The surface that the binder covers is a patch of helices and loops on a cell wall hydrolase from Bacillaceae, a mixture of charged and nonpolar side chains.

The target sequence: MKESSSTDNRFIKEEEKKLLARLVQAEAKGEPFEGKVAVADVVLNRVEHEQFPDTVKDVIYQKNAFEPVQNGSINEQASNEAVQAVETALIDKEQNEEFLYFYNPETATSQWIFSREVVKKIGNHAFAI

The starting design, a 65-residue minibinder: MSEEELEALLEAVDRRMELYRRIARRLYERGNEADRDMLNFLLYQLVRLRLMRKRIRRARRRARQ

Backbone model:
């Protein structure tokens, strides 16, 4: 006979969504909502890109990928707005650009990041391929 | 698996993703608390479908070599 559905994966799903929301909070606190969505999009684009790991967790925890992992702010609770930005990114992501990087042009110091093609600017962030 | 079979799988994954987005968007816009578990399930499925699409695209690339 048919088996009942399992709910085991529901808990794991919530954890990755919460992790991404915490990253968005830490990286885009004070940014406009569209900018928060775009930060989430960077992570989701990386998950789908061949040169990056296959899961949200592994993308976020790549060595030296995101400062909040190093300084511990990734462990702070995300705002409702950051959660909403992640949900928006998951629902609407397929539409457009596949930028893989973001940086603040006024504080960044990497020559490599400056060489990337900027495809969108939102708030204080440039989003690049 | 043949390139044609991989293309058919990719199309099926894309159709499933579009269906789940449409449903998730409706639930999100309505904002009913009773729908939160279903919305979260659909959002998670969209992440898994992206991974599946990545794997199919990788296999397609190898088949084209």
């Amino acid at each position: 006979m048919k088996e009942s559905s399992s709910t085991d994966n529901r808990f794991i799903k919530e954890e990755e969504k919460k992790l991404l929301a915490r990253l968005v909070q830490a990286e885009a606190k004070g940014e406009p909502f569209e900018g928060k969505v775009a930060v989430a999009d960077v992570v989701l684009n990386r998950v789908e890109h061949e040169q990056f790991p296959d899961t949200v967790k592994d993308v976020i925890y790549q060595k030296n990928a995101f400062e909040p992992v190093q300084n511990g702010s990734i462990n702070e609770q995300a705002s409702n707005e950051a959660v909403q930005a992640v949900e928006t990114a998951l629902i609407d992501k397929e539409q457009n650009e596949e930028f893989l990087y973001f940086y603040n042009p006024e504080t960044a110091t990497s020559q490599w990041i400056f060489s990337r093609e900027v495809v969108k600017k939102i708030g204080n962030h440039a989003f690049a391929i | 698996m043949s390139e044609e079979e991989l293309e058919a799988l990719l199309e099926a994954v894309d159709r499933r993703m579009e269906l789940y987005r449409r449903i998730a968007r409706r639930l999100y816009e309505r904002g009913n608390e009773a729908d939160r578990d279903m919305l979260n399930f659909l959002l998670y499925q969209l992440v898994r479908l992206r991974l599946m699409r990545k794997r199919i695209r990788r296999a397609r690339r190898r088949a084209r070599q």

Two binder helices face the patch, and the second makes most of the contacts. Every structure and outcome here comes from computation, with no laboratory measurement behind it. Each round edits the reference, meaning the best design so far, and is judged against it.

The first round makes the edit R50Y. The binder's Arg50, on its second helix, lies against the target's Glu48 and Lys93. Predicted binding is reduced, and the variant has no reliable placement on the target. With no contacts to read, we can only infer that a neutral ring suits the vicinity of Glu48 less well than a flexible, positive chain.

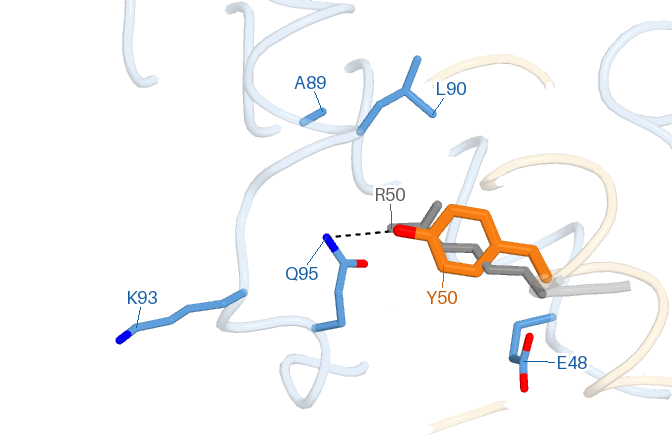
R50Y near the target's Glu48 and Lys93, with the old side chain in gray, the new one in orange and target residues in blue. In every panel, a dashed line is a polar contact in that particular model; the text follows the consensus of the predictions, so the two can differ.

Round 2 tries R58K farther along that helix, where Arg58 forms a salt bridge with the target's Glu50. Predicted binding is essentially unchanged. Lysine still touches Glu50 but makes no salt bridge, so that pairing may be dispensable while the charge remains.

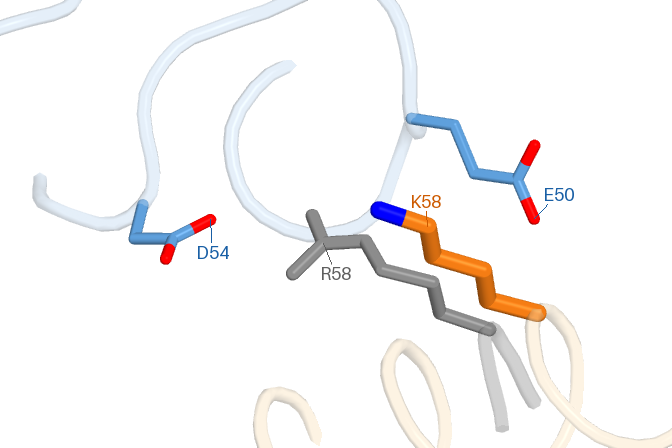
R58K with the target's Glu50 and Asp54.

In round 3, L43F replaces a second-helix leucine that rests on the target's Glu87, Leu90 and Ile91. The modelled interface improves. Phenylalanine keeps the same neighbors, and its larger ring probably covers this partly nonpolar spot more fully. Elsewhere, the binder's Tyr28 gains a hydrogen bond to Glu87, while its Asn40 loses one to Glu14. The variant becomes the reference.

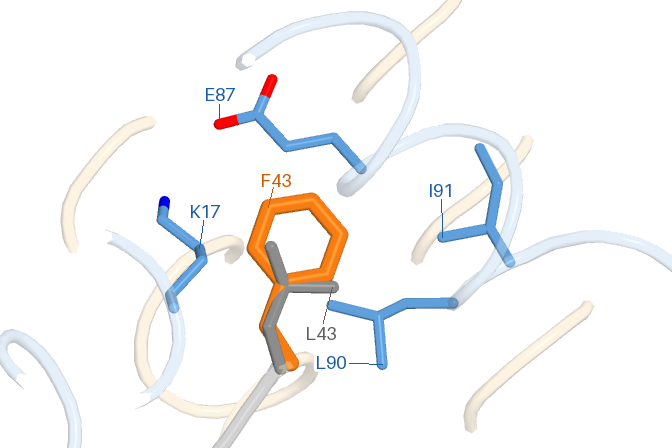
L43F with the target's Lys17, Glu87, Leu90 and Ile91.

Round 4 reverses a charge with R53E. The binder's Arg53 forms salt bridges to the target's Glu48 and Glu94. The result is a large predicted loss, with no trustworthy model of the complex. A carboxylate placed between these acids would be expected to turn attraction into repulsion.

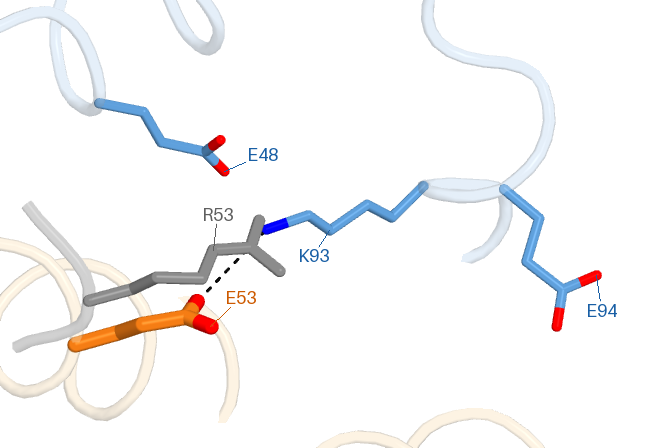
R53E with the target's Glu48, Lys93 and Glu94.

Round 5 pairs E18D and L51V. Glu18, on the first helix, has no lasting contact with the target, while Leu51, on the second, leans on the target's Asp54. Computed binding goes up. Asp18 grazes the target's Lys93, and Val51 stays against Asp54. The binder's Arg21, Phe43 and Arg50 pick up contacts with Lys93, Lys17 and Glu94, respectively. The shorter side chains may let the helices settle closer, though neither edit can be credited alone. Both are carried forward.

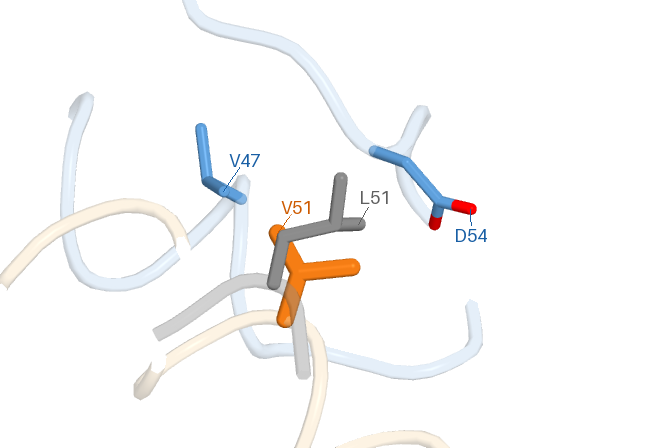
L51V with the target's Val47 and Asp54.

Round 6 combines A24V and K54D. Ala24, on the first helix, only brushes the target's Ile91. The binder's Lys54 hydrogen-bonds to the target backbone at Val47, His49, Phe52 and Pro53, and forms a salt bridge with the target's Asp54. By the model, this variant is far less likely to bind, and its position on the target is uncertain. A loop lined with backbone oxygens suits a lysine amine and should reject aspartate, so K54D is the likelier cause, although A24V may contribute.

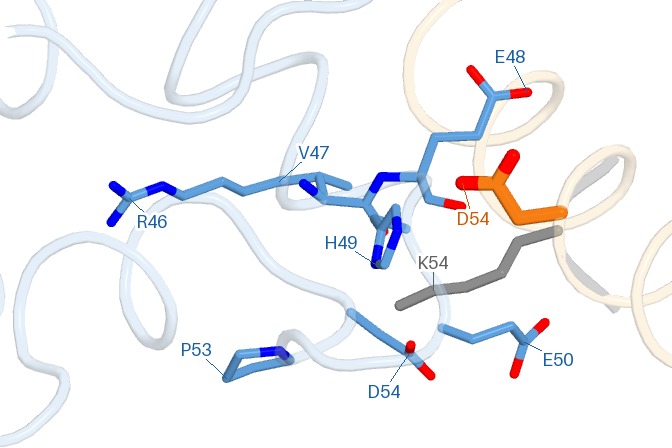
K54D, with the variant laid onto the earlier design's pose, beside the target's Val47, His49, Pro53 and Asp54.

Round 7 introduces Y28N and R50N. Tyr28, on the first helix, covers the target's Glu87 and Ile91 and hydrogen-bonds to Glu87, while Arg50 now has salt bridges to the target's Glu48 and Glu94. Computed binding falls steeply, and no dependable arrangement emerges. Asparagine is probably too short to replace either side chain, and it lacks arginine's charge, but the two effects cannot be separated.

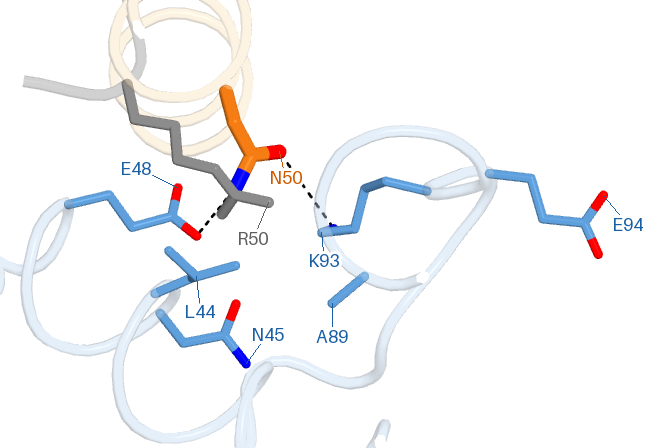
R50N with the target's Leu44, Glu48, Lys93 and Glu94.

Round 8 applies R53E to the current reference, where Arg53 again pairs with the target's Glu48 and Glu94. The modelled interface deteriorates severely. This time there is a structure to inspect, and it puts Glu53 close to the like charge of Glu48. The binder's Arg21 and Arg50 also lose interactions with Glu94, which suggests that the repulsion unsettles the surrounding network.

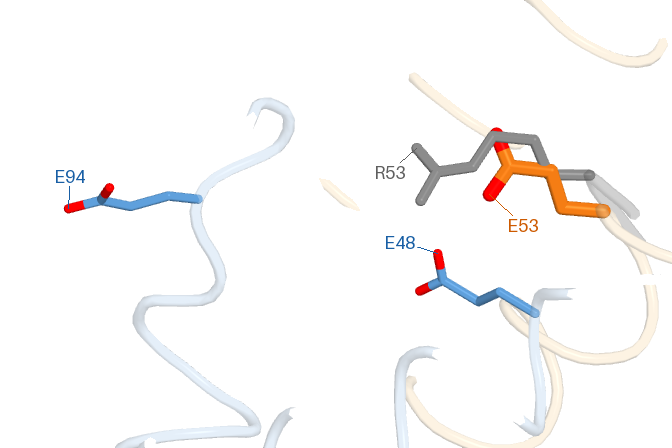
R53E with the target's Glu48 and Glu94.

Round 9 brings R21Q and F43H. Arg21, on the first helix, touches the target's Ile91 and Lys93, hydrogen-bonds to the Asp92 backbone and forms a salt bridge with Glu94. Phe43 sits among the target's Lys17, Glu87, Leu90 and Ile91. Predicted binding is greatly reduced. Gln21 only skims Ile91 and Lys93, and His43 gains a hydrogen bond to Lys17 but leaves Ile91. Both edits withdraw from Ile91 and one removes a charge pair, so either or both could be responsible.

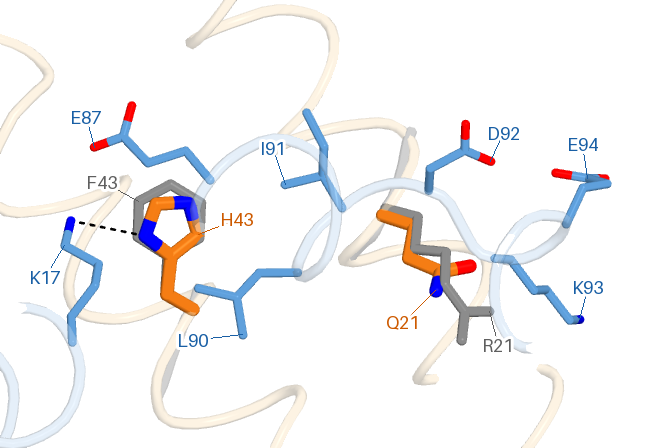
F43H and R21Q with the target's Lys17, Leu90, Ile91 and Glu94.

Round 10 tests N40R with R57N, both on the second helix. Asn40 hydrogen-bonds to the target's Glu14 and Lys17, and Arg57 forms a salt bridge with its Glu48. Computed binding goes down sharply. Arg40 touches Glu14 without those hydrogen bonds, and Asn57 has no steady partner. The binder's Arg21 and Arg36 lose their salt bridges too. Removing a positive charge near Glu48 and adding one near Lys17 are both plausible causes.

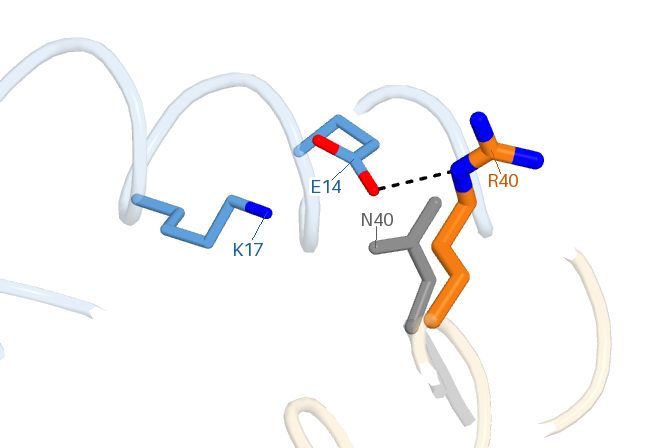
N40R with the target's Glu14 and Lys17.

Round 11 adds a single carbon with V47I. The binder's Val47, on the second helix, is only in glancing contact with the target's Leu44 and Leu90. There is a large predicted gain. Isoleucine fits against the target's Leu90 and Lys17, and the binder's Arg50 now reaches Leu44. The extra length probably fills a nonpolar gap that valine leaves open. This design is the new reference.

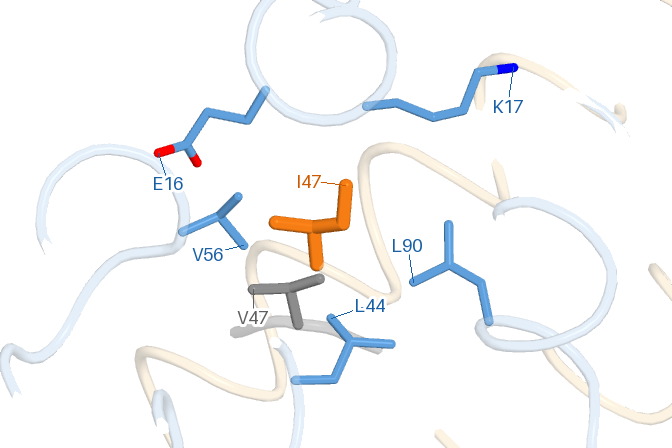
V47I with the target's Lys17, Leu44 and Leu90.

Round 12 enlarges that position again with I47Y, replacing the isoleucine that lies against the target's Lys17 and Leu90. The model makes this design much less likely to bind. Tyrosine reaches the target's Val56 and hydrogen-bonds to its backbone and to Glu16, but gives up isoleucine's contacts. The binder's Asn40 and Phe43 also lose Lys17. The ring seems too long for the gap, and its new hydrogen bonds apparently do not repay the lost packing.

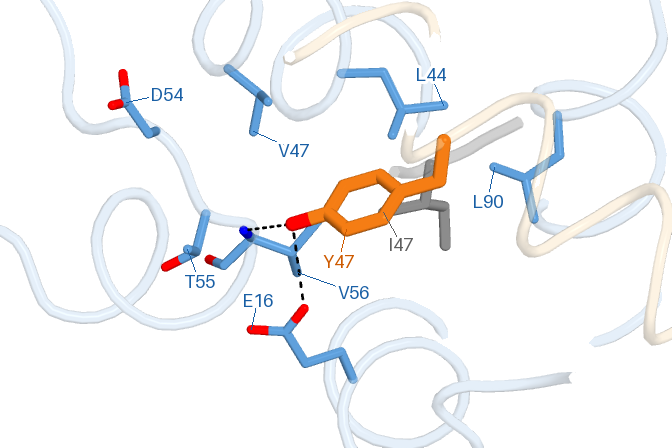
I47Y with the target's Glu16, Val56 and Leu90.

Round 13 makes the edit Y28R. The binder's Tyr28 lies over the target's Glu87 and Ile91, with hydrogen bonds to Glu87 and the Gln84 backbone. Computed binding stays about level. Arginine forms a salt bridge with Glu87, hydrogen-bonds to Thr88 and still covers Ile91. One long side chain with a polar tip appears to substitute for another, and the reference keeps its tyrosine.

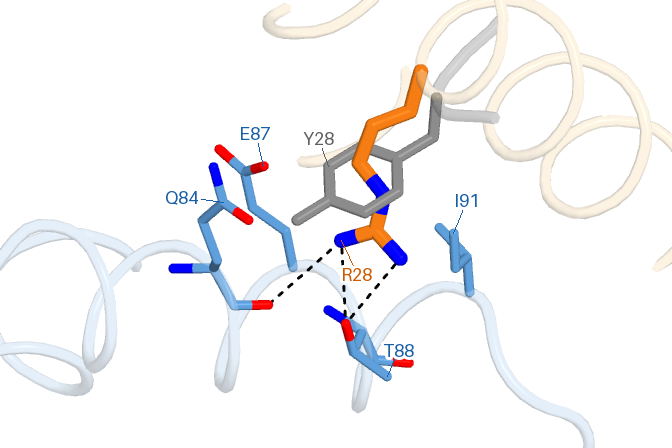
Y28R with the target's Gln84, Glu87, Thr88 and Ile91.

Round 14 joins N40L and V51A. The binder's Asn40 touches the target's Glu14 and hydrogen-bonds to Lys17, while Val51 lightly meets the target's Val47, Asp54 and Thr55. There is no clear predicted change. Leu40 lies against the target's Arg10 and Glu14, and Ala51 remains marginal. The binder's Asp37 gains a salt bridge to Arg10 as its Arg55 loses one to Asp54, so the changes may cancel. Neither edit is kept.

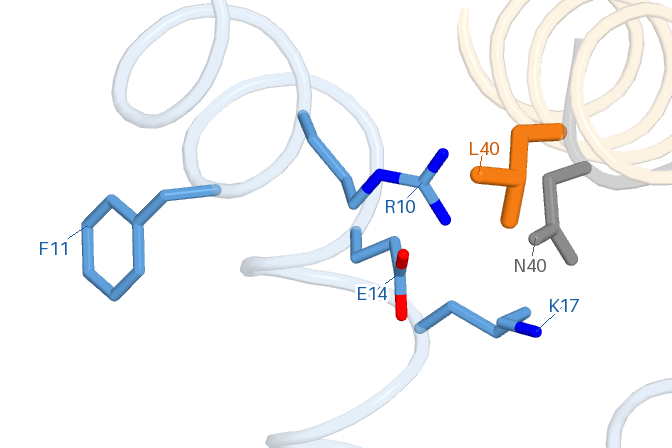
N40L with the target's Arg10, Glu14 and Lys17.

In round 15 the edit is R36Y. Arg36, on the second helix, forms a salt bridge with the target's Glu87 but also sits near the positive Lys17. The modelled interface deteriorates. Tyrosine makes only faint contact with the target's Glu14, which suggests that the salt bridge is worth more than relief from the nearby like charge.

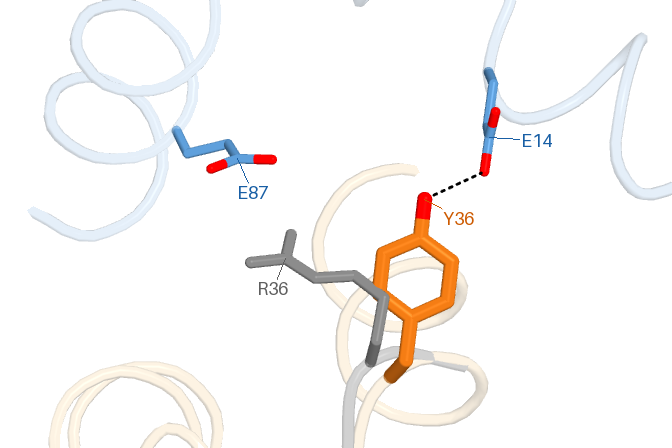
R36Y with the target's Glu14 and Glu87.

Round 16 tries R53N, a neutral replacement for the arginine that pairs with the target's Glu48 and Glu94. Predicted binding drops by a wide margin. Asn53 finds no lasting contact, the binder's Arg50 loses its salt bridge to Glu94, and its Ile47 leaves Lys17. Since glutamate also gives a large loss here, the position seems to need arginine's positive charge and reach, beyond merely avoiding repulsion.

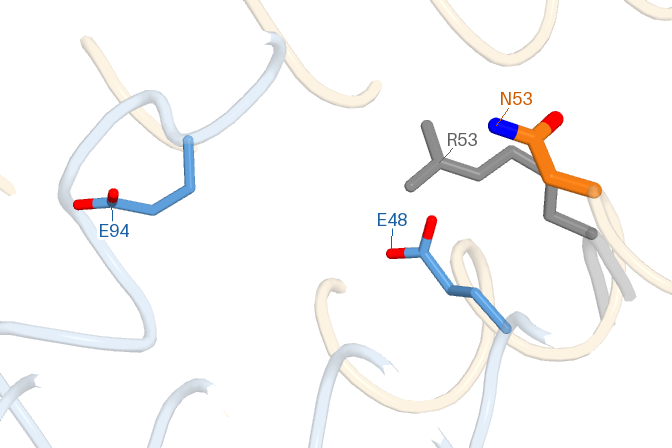
R53N with the target's Glu48 and Glu94.

Round 17 combines R36D and L46Q on the second helix. Arg36 pairs with the target's Glu87 near Lys17, and Leu46 just grazes the target's Leu90. The outcome is a large predicted loss. Asp36 holds no steady contact, Gln46 settles against Leu90, and the binder's Asn40 and Ile47 both lose Lys17. The missing salt bridge fits the result for R36Y, but a polar amide against Leu90 may share the blame.

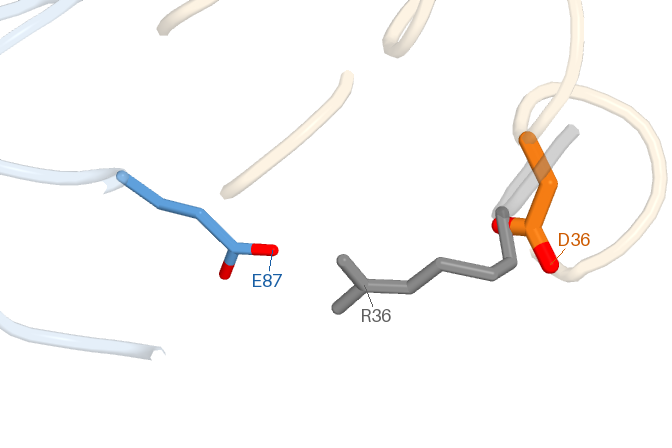
R36D with the target's Glu87.

The best design overall is the reference from round 11, which carries E18D, L43F, V47I and L51V. Its modelled interface is confident, and its predicted binding is far better than that of the starting design.

Its sequence: MSEEELEALLEAVDRRMDLYRRIARRLYERGNEADRDMLNFLFYQLIRLRVMRKRIRRARRRARQ

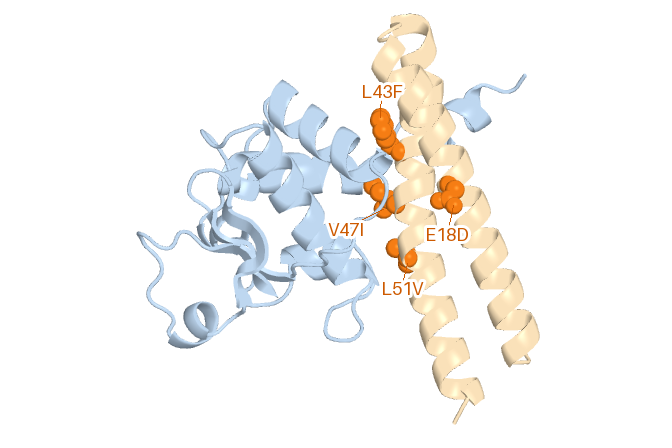
The whole final complex, with the target in pale blue, the binder in pale orange and the side chains that differ from the start as orange spheres.

For this target, the predictions favor a snug nonpolar center flanked by positive side chains. The center is the binder's Phe43 and Ile47, set against the target's Leu90, Ile91 and Lys17. Size matters at position 47, where isoleucine does much better than either valine or tyrosine.

Around that center, the clearest predicted preference is for the binder's Arg53, with Arg50 beside it, facing the target's Glu48 and Glu94, and for Arg36 opposite Glu87. The binder's Lys54 in the backbone loop, Arg21 at Glu94 and Arg57 at Glu48 also look worth keeping, although each is changed only alongside another edit. There is more freedom at binder position 28, which accepts tyrosine or arginine, at 58, which accepts arginine or lysine, and perhaps at 40 and 51. What the predictions disfavor is putting acidic or neutral side chains in place of the positive ones that meet the target's acids, or trading central packing for extra hydrogen bonds.